# Shaping a nanobody against a DUF1508 protein

The target, from a DUF1508 domain-containing protein of Pseudomonadota: MINGTAQEFSGLFNLPGEGFVAQLRNSTGTVLYDKQGLQFLILQRKESGLETRAAEEALARINTLSVTLAVQPV

The starting binder, a 118-residue nanobody: EVQLVESGGRLVRTGGSLRLSCAASGSISSIASMGWFRQAPGKEREVVALIVSGNGATWHADFVKGRFTISRDNAKNTVYLQMNSLKPEDTAVYYCAALAPGRGPPYWGQGTQVTVSS

Backbone model:
């Protein structure tokens, strides 16, 4: 199962109308997650005792881009 | 495919209680977890609570901890959110969500409105 195996954060895309999506990859496939999908995936994996590093890195990147664009500067 | 149908949202007074239900149908054996998000006007959806299908583990956001409880009735393929000590800040559309392996975006229900009046 893609969600039950080790994952790699392998891409980030800003899609028209969809916003940022993150590509997570393992040995069996690749899945594109939106922000809410990452939030849910992280929680599900934590509660299942699985690694969350890739999903958390992806979510942090999306959040950083959102904050950087919104907070702006002097 | 998975269909989710929420029910139970209504107007309640501050301090009141409410139970939301989410019935799942379709390819439900593939669901890894189910939970609740909420969205107030002008805000992003935020995760409220989650239950993992395999082991039944639950998680609740800090802003609802001690007030809201997620639970599941596997015989009915239904997940519940018991909401106690409601505050005006809890006013939102509440969405049931399900995460399946191989699918990035969650499946979503249509939402049920909860309004907490002063």
């Amino acid at each position: 199962m893609i969600n039950g195996t080790a994952q790699e954060f392998s891409g980030l895309f800003n899609l028209p109308g969809e916003g940022f999506v993150a590509q997570l990859r393992n040995s069996t496939g690749t899945v594109l997650y939106d922000k809410q999908g990452l939030q849910f995936l992280i929680l599900q994996r934590k509660e299942s005792g699985l690694e969350t590093r890739a999903a958390e890195e992806a979510l942090a990147r999306i959040n950083t881009l959102s904050v950087t664009l919104a907070v702006q500067p002097v | 495919e998975v269909q989710l149908v929420e029910s139970g949202g209504r107007l309640v007074r501050t301090g009141g209680s409410l139970r939301l239900s989410c019935a799942a149908s379709g390819s439900i054996s593939s669901i890894a977890s189910m939970g609740w998000f909420r969205q107030a006007p002008g805000k992003e959806r935020e995760v409220v609570a989650l239950i993992v299908s395999g082991n039944g583990a639950t998680w609740h956001a800090d802003f609802v901890k001690g007030r809201f409880t997620i639970s599941r009735d596997n015989a009915k393929n239904t997940v519940y959110l018991q909401m106690n000590s409601l505050k005006p800040e809890d006013t939102a559309v509440y969405y049931c969500a399900a995460l399946a392996p191989g699918r990035g975006p969650p499946y979503w229900g249509q939402g049920t409105q909860v309004t907490v009046s002063s």

The site centres on a helical stretch of the target, where hydrophobic F40, L41 and L43 lie among polar K35, Q36, Q44 and E47. Nearby are D34, in a loop, and strands carrying E18 and V31 to Y33. Numbering runs sequentially along each chain and follows no antibody scheme.

Every structure and binding outcome here is computed rather than measured. Each round makes one or two swaps in the parent, the best design so far.

## CDR1 and the target's helical face

Round 1 makes M34I in the binder's first binding loop, CDR1, where methionine only grazes target F40. Where does the variant stand against its parent in predicted binding?

Ahead, so I34 is carried forward. Isoleucine also just grazes F40, but binder V47 now rests against that ring. The branched side chain may help indirectly, by adjusting how its neighbours sit.

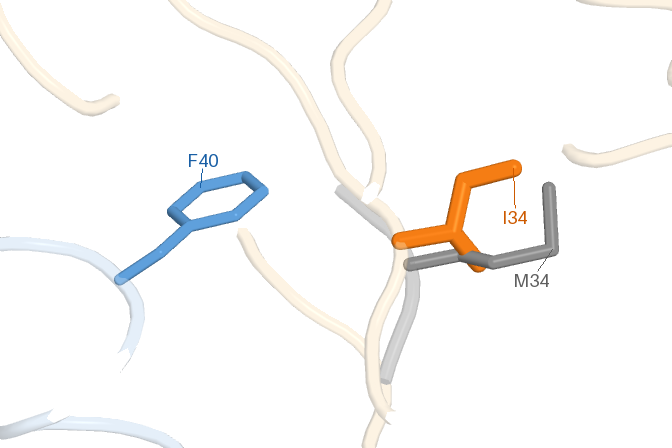
M34I beside target F40, with the old side chain gray, the new one orange and the target blue. Each close-up shows one of several predicted models, with close polar atoms joined by dashes; the text counts only contacts that most of the models share.

Round 2 pairs W59N in CDR2 with L99S in CDR3. The tryptophan lies against target L43 and E47, the leucine against F40 and L41. Would you expect binding to be kept, gained or lost?

A heavy loss is predicted, and the parent stays. No reliable pose emerges. Both swaps replace hydrophobic bulk with a smaller polar group, which probably strips away packing, though their effects cannot be separated.

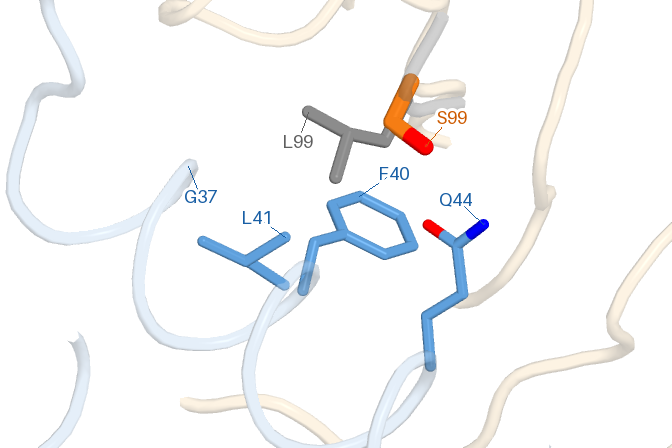
L99S near target G37, F40, L41 and Q44.

Round 3 tries S33Y in CDR1, where serine sits against target Q44 and hydrogen-bonds to it. Does this make the modelled association less stable?

Yes, far less, and the swap is dropped. The binder cannot be placed with confidence. Tyrosine keeps a hydroxyl but carries it on a large ring, probably too far out to make the same bond.

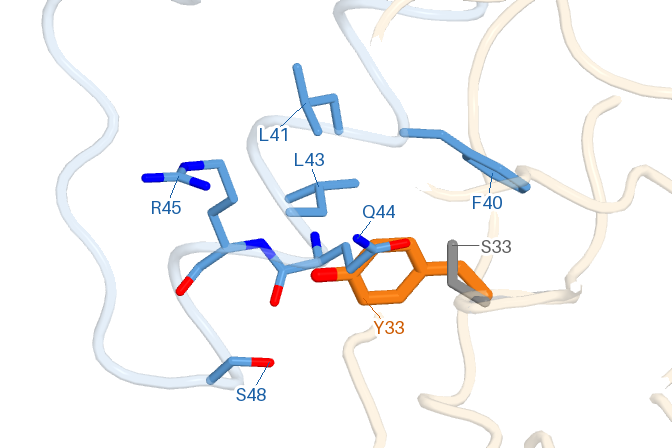
S33Y laid onto the parent's pose, near target F40, Q44 and R45.

Round 4 combines the reversal I34M with G102D in CDR3. The isoleucine brushes target F40, and the glycine brushes target V31. Where does this pair rank in predicted binding?

Behind the parent, which stays. Both light contacts persist, while binder V52 loses its packing against target E47. Round 1 makes the returning methionine a suspect, but this pair alone cannot clear the aspartate.

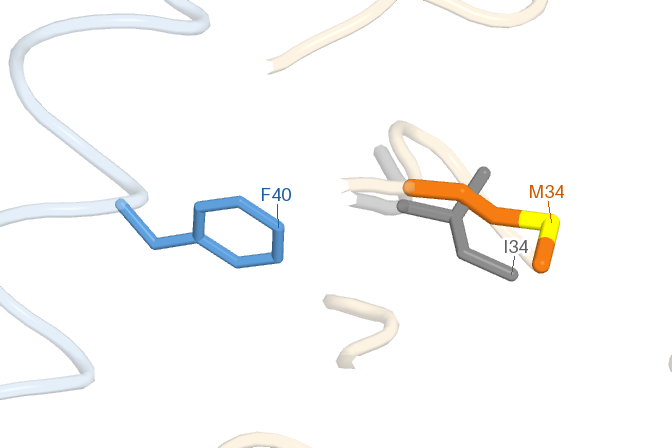
I34M beside target F40.

Round 5 makes G35S, at a CDR1 glycine in faint contact with target F40. Is the variant likely to keep, gain or lose binding?

It is expected to lose a great deal, so glycine stays. There is no dependable pose to inspect, but such a cost for so small an addition suggests either no spare room or a backbone that needs glycine.

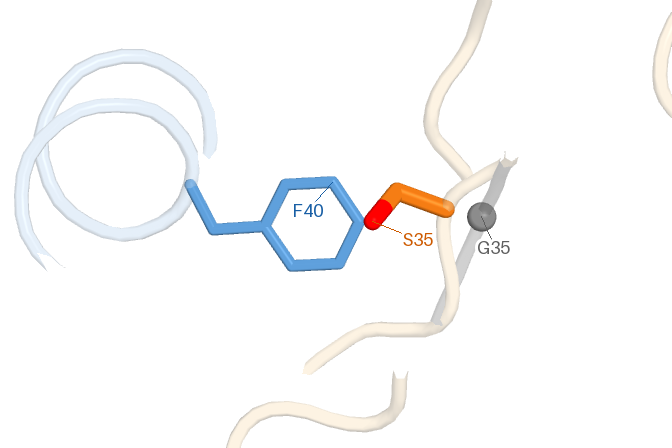
G35S laid onto the parent's pose, beside target F40.

## Around target F40 and Q44

Round 6 joins A32V in CDR1 to L99Y. The alanine just reaches target Q44, while the leucine leans on target F40 and L41. Is the predicted complex destabilized?

Yes, severely, and neither swap is kept. No convincing arrangement is found. Both side chains grow, so crowding is plausible at either position.

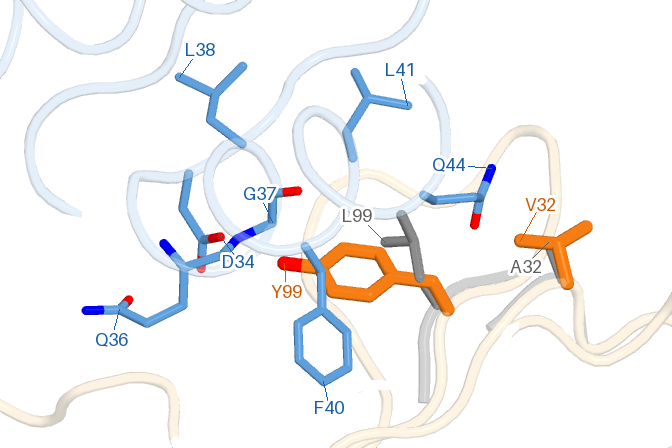
L99Y and A32V laid onto the parent's pose, near target F40, L41 and Q44.

Round 7 changes the same residues, facing the same stretch of helix, with A32H and L99T. How does predicted binding compare with the parent's?

It falls far behind, with no trustworthy pose, and the pair is set aside. Threonine offers less hydrophobic surface than leucine, and histidine needs more room than alanine. Either could be responsible.

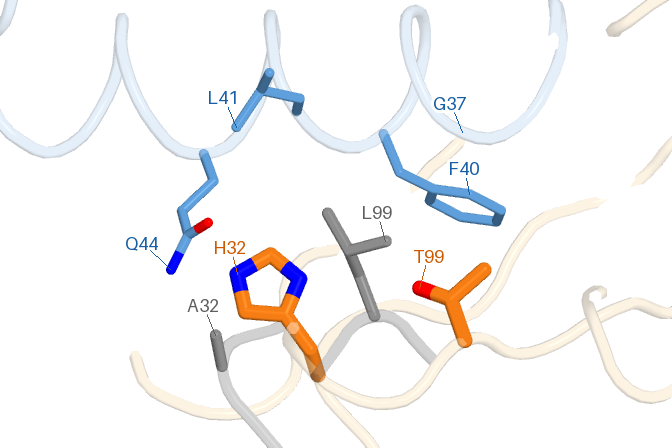
L99T and A32H near target F40, L41 and Q44.

Round 8 couples A32Y with A97I. Binder A32 skims target Q44, and A97, in CDR3, sits against target F40. Should we expect binding to hold, rise or fall?

The prediction is a steep fall, so both alanines remain. The binder's position becomes uncertain. A small residue at 97 may leave space for the F40 ring, although the tyrosine could equally be at fault.

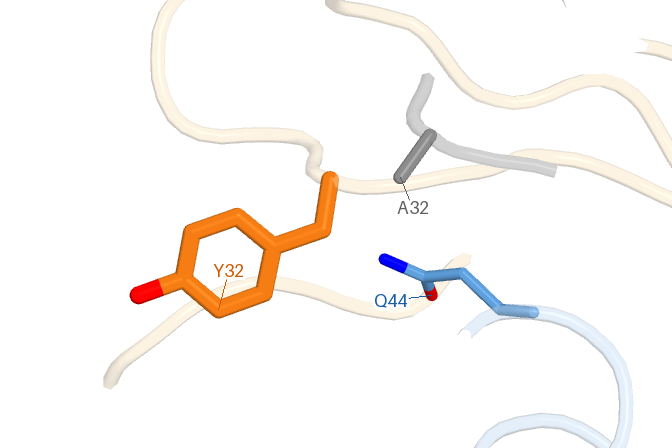
A32Y beside target Q44.

## CDR2 and CDR3 across the site

Round 9 brings W59I and G104W. Binder W59 covers target L43 and E47, while G104 in CDR3 runs lightly along target V31 to D34 and G37. Does the modelled association weaken?

Yes, greatly, and the parent stands. With no firm pose, the cause is open: isoleucine may cover too little of the helix, or the new tryptophan may push CDR3 away from the strand.

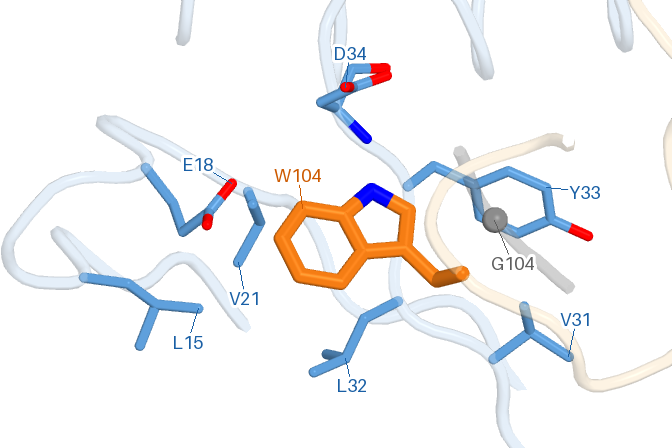
G104W near target E18 and V31 to D34.

Round 10 makes L99F alone, replacing the leucine that meets target F40 and L41. Where does that leave predicted binding?

Far behind the parent's, so leucine stays. No credible complex results. Phenylalanine is also hydrophobic, which suggests that this position depends on size or shape as well.

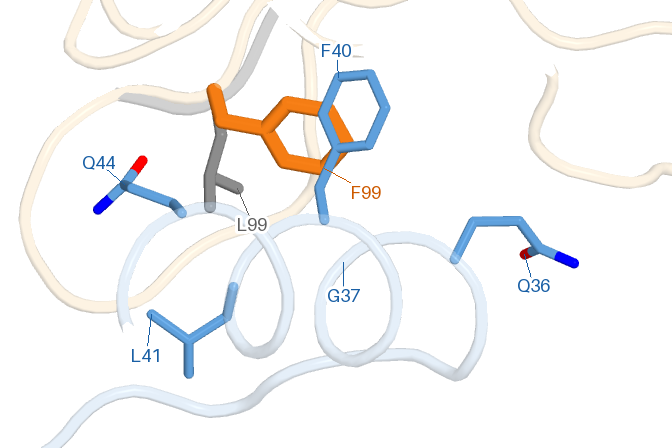
L99F laid onto the parent's pose, near target G37, F40 and L41.

Round 11 tries S33K, at the serine that hydrogen-bonds to target Q44. Is binding expected to be kept, gained or lost?

Lost, by a wide predicted margin, and serine is retained. The pose is unresolved. Lysine can donate hydrogen bonds but, like tyrosine, is much longer than serine, so the position probably needs something short.

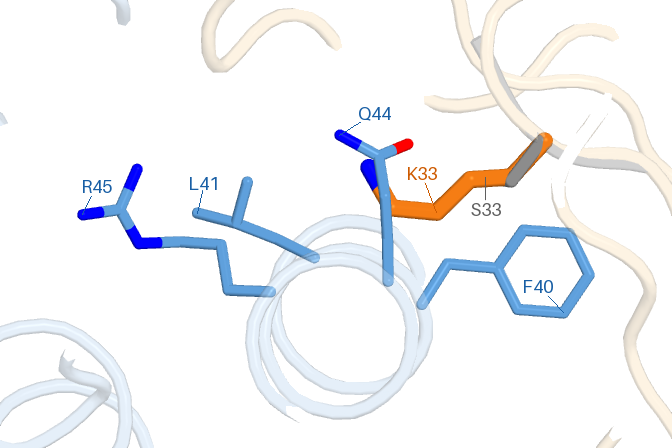
S33K laid onto the parent's pose, near target Q44 and R45.

Round 12 pairs L50F in CDR2 with G104F. The leucine presses on target F40, and the glycine skirts target V31 to D34 and G37. Does the computed complex become less stable?

Yes, much less, and both swaps are discarded. No clear docking arrangement survives. An aromatic residue at 104 again accompanies a large loss, hinting at tight space, but again a second swap clouds the cause.

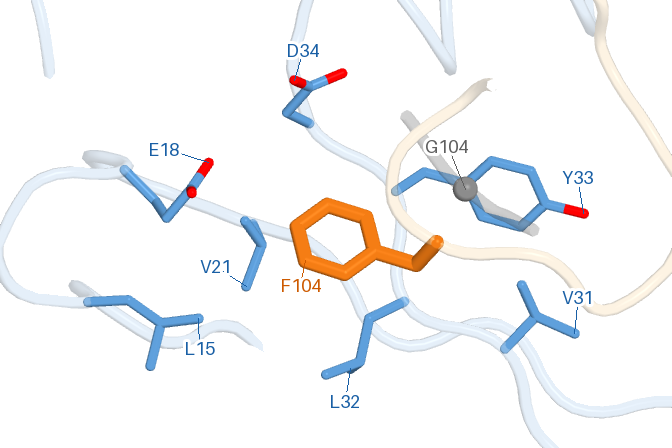
G104F near target E18 and V31 to D34.

Round 13 makes L99I, exchanging the leucine against target F40 and L41 for its isomer. Is predicted binding ahead of the parent's, level with it or behind?

Far behind, with no assured pose, and leucine remains. Size and hydrophobicity hardly change, but the branch moves closer to the backbone. Together with L99F, this suggests that leucine's particular shape matters.

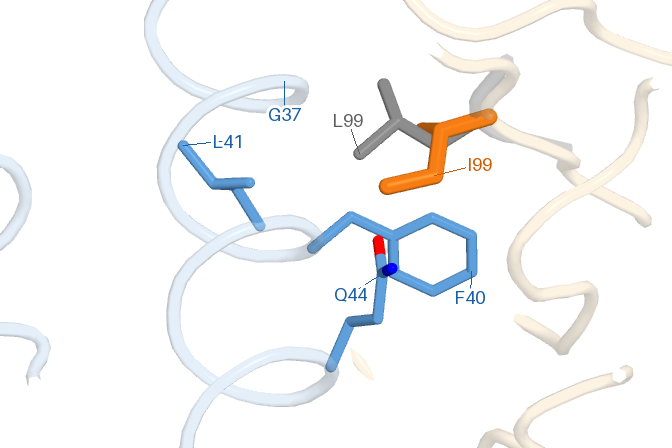
L99I near target G37, F40, L41 and Q44.

Round 14 combines L50F and V52I in CDR2. Binder L50 contacts target F40, and V52 rests on target Q44 and E47. Would you expect a gain in binding, a loss or no change?

A large loss is predicted, and the parent is unchanged. The binder finds no well-defined placement. Extra bulk may hold CDR2 off the helix, though neither swap is tested alone.

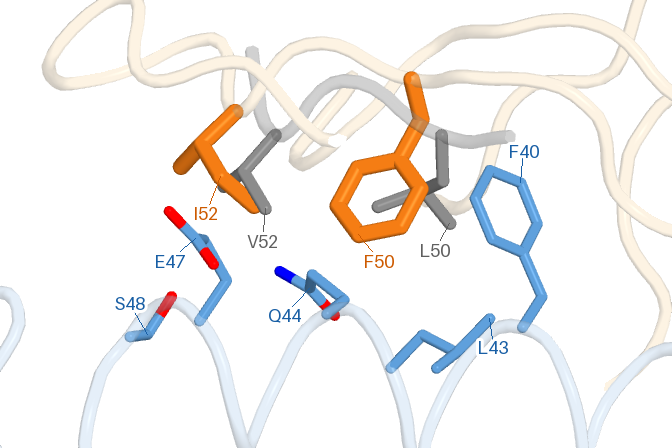
L50F and V52I near target F40, L43, Q44 and E47.

## CDR3 and the target's strands

Round 15 makes G102D by itself, at the glycine that brushes target V31. Does it make the association less stable?

No, predicted stability is about the same, and the parent is kept. Aspartate touches V31 just as lightly, so the position seems to have room. This points to I34M as the likely cause of the loss in round 4.

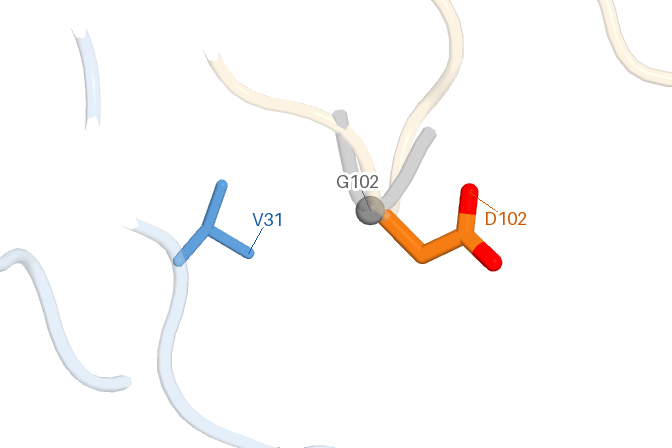
G102D beside target V31.

Round 16 joins G54S in CDR2 to P105R in CDR3. The glycine has no lasting contact with the target, while the proline lies against target D34. Where does the variant stand in predicted binding?

Ahead, and it becomes the parent. Binder R105 keeps the packing against D34 and forms a salt bridge with target E18, while binder G104 gains a backbone-to-backbone hydrogen bond with D34. S54 still makes no consistent contact. A positive charge beside two acidic residues is a plausible explanation, but the improvement belongs to the pair.

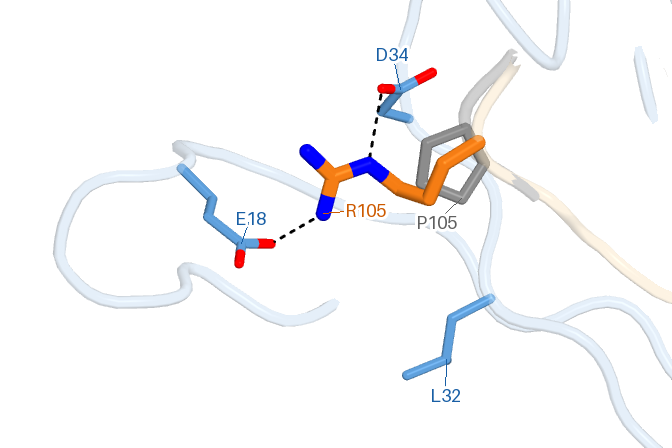
P105R near target E18, L32 and D34.

Round 17 makes G102A and R103N in CDR3. Both old residues graze target V31, and the arginine also just reaches target Y33. Is binding likely to be kept, gained or lost?

A gain is predicted, and both swaps are carried forward. Each new residue only skims V31. Elsewhere, binder G104 adds a backbone hydrogen bond with target L32 and binder L50 settles against target Q44, while binder V52 leaves target E47. The pair may help the loop lie along the strand, though neither swap can be credited alone.

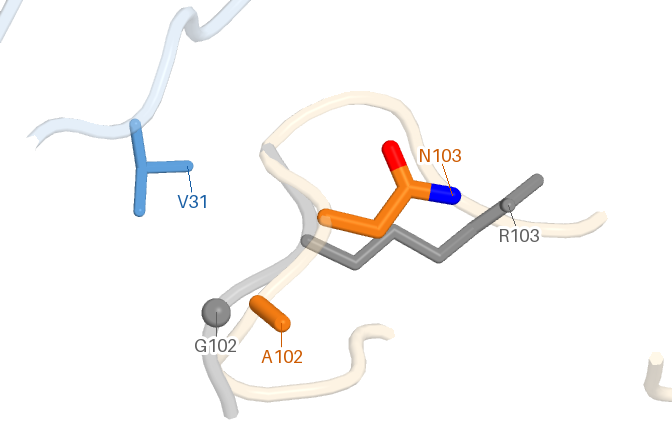
R103N and G102A beside target V31.

## The whole interface

The best design carries M34I, G54S, G102A, R103N and P105R. It ranks far above the start in predicted binding, and its interface is modelled with confidence.

Its sequence: EVQLVESGGRLVRTGGSLRLSCAASGSISSIASIGWFRQAPGKEREVVALIVSSNGATWHADFVKGRFTISRDNAKNTVYLQMNSLKPEDTAVYYCAALAPANGRPYWGQGTQVTVSS

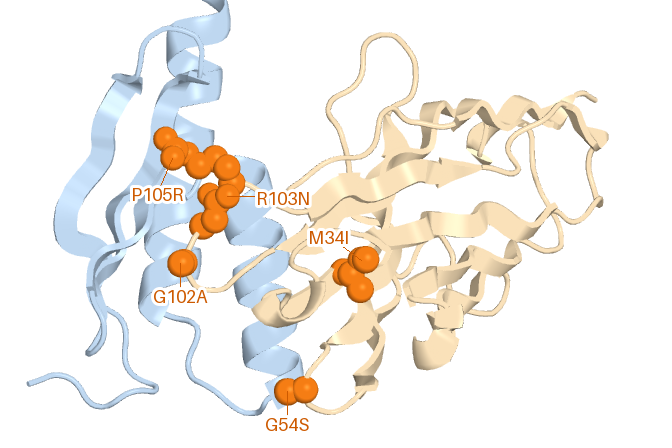
The final complex, with the target pale blue, the binder pale orange and side chains that differ from the start as orange spheres.

The predictions favor a closely fitted hydrophobic surface around target F40, built from binder F37, V47, L50, A97 and L99. Position 99 calls for leucine, since even isoleucine fares badly. In CDR1, they favor a short hydrogen-bonding serine at 33 facing target Q44, isoleucine over methionine at 34, and glycine at 35.

Around this core, binder W59 covers target L43 and E47, binder P106 and W108 meet target Q36, and the negative charge of binder E44 pairs with target K35. Along the strands, the favored design has glycine at 104, bonding through its backbone to target L32 and D34, and a positively charged arginine at 105 reaching target E18.

The predictions argue against adding bulk at binder positions 33 and 35 or reshaping 99. Larger residues at 32, 50, 52, 97 and 104, and smaller ones at 59, also look risky, though that evidence comes only from paired swaps. The room for variation appears to lie at the rim, at positions 54, 102, 103 and 105.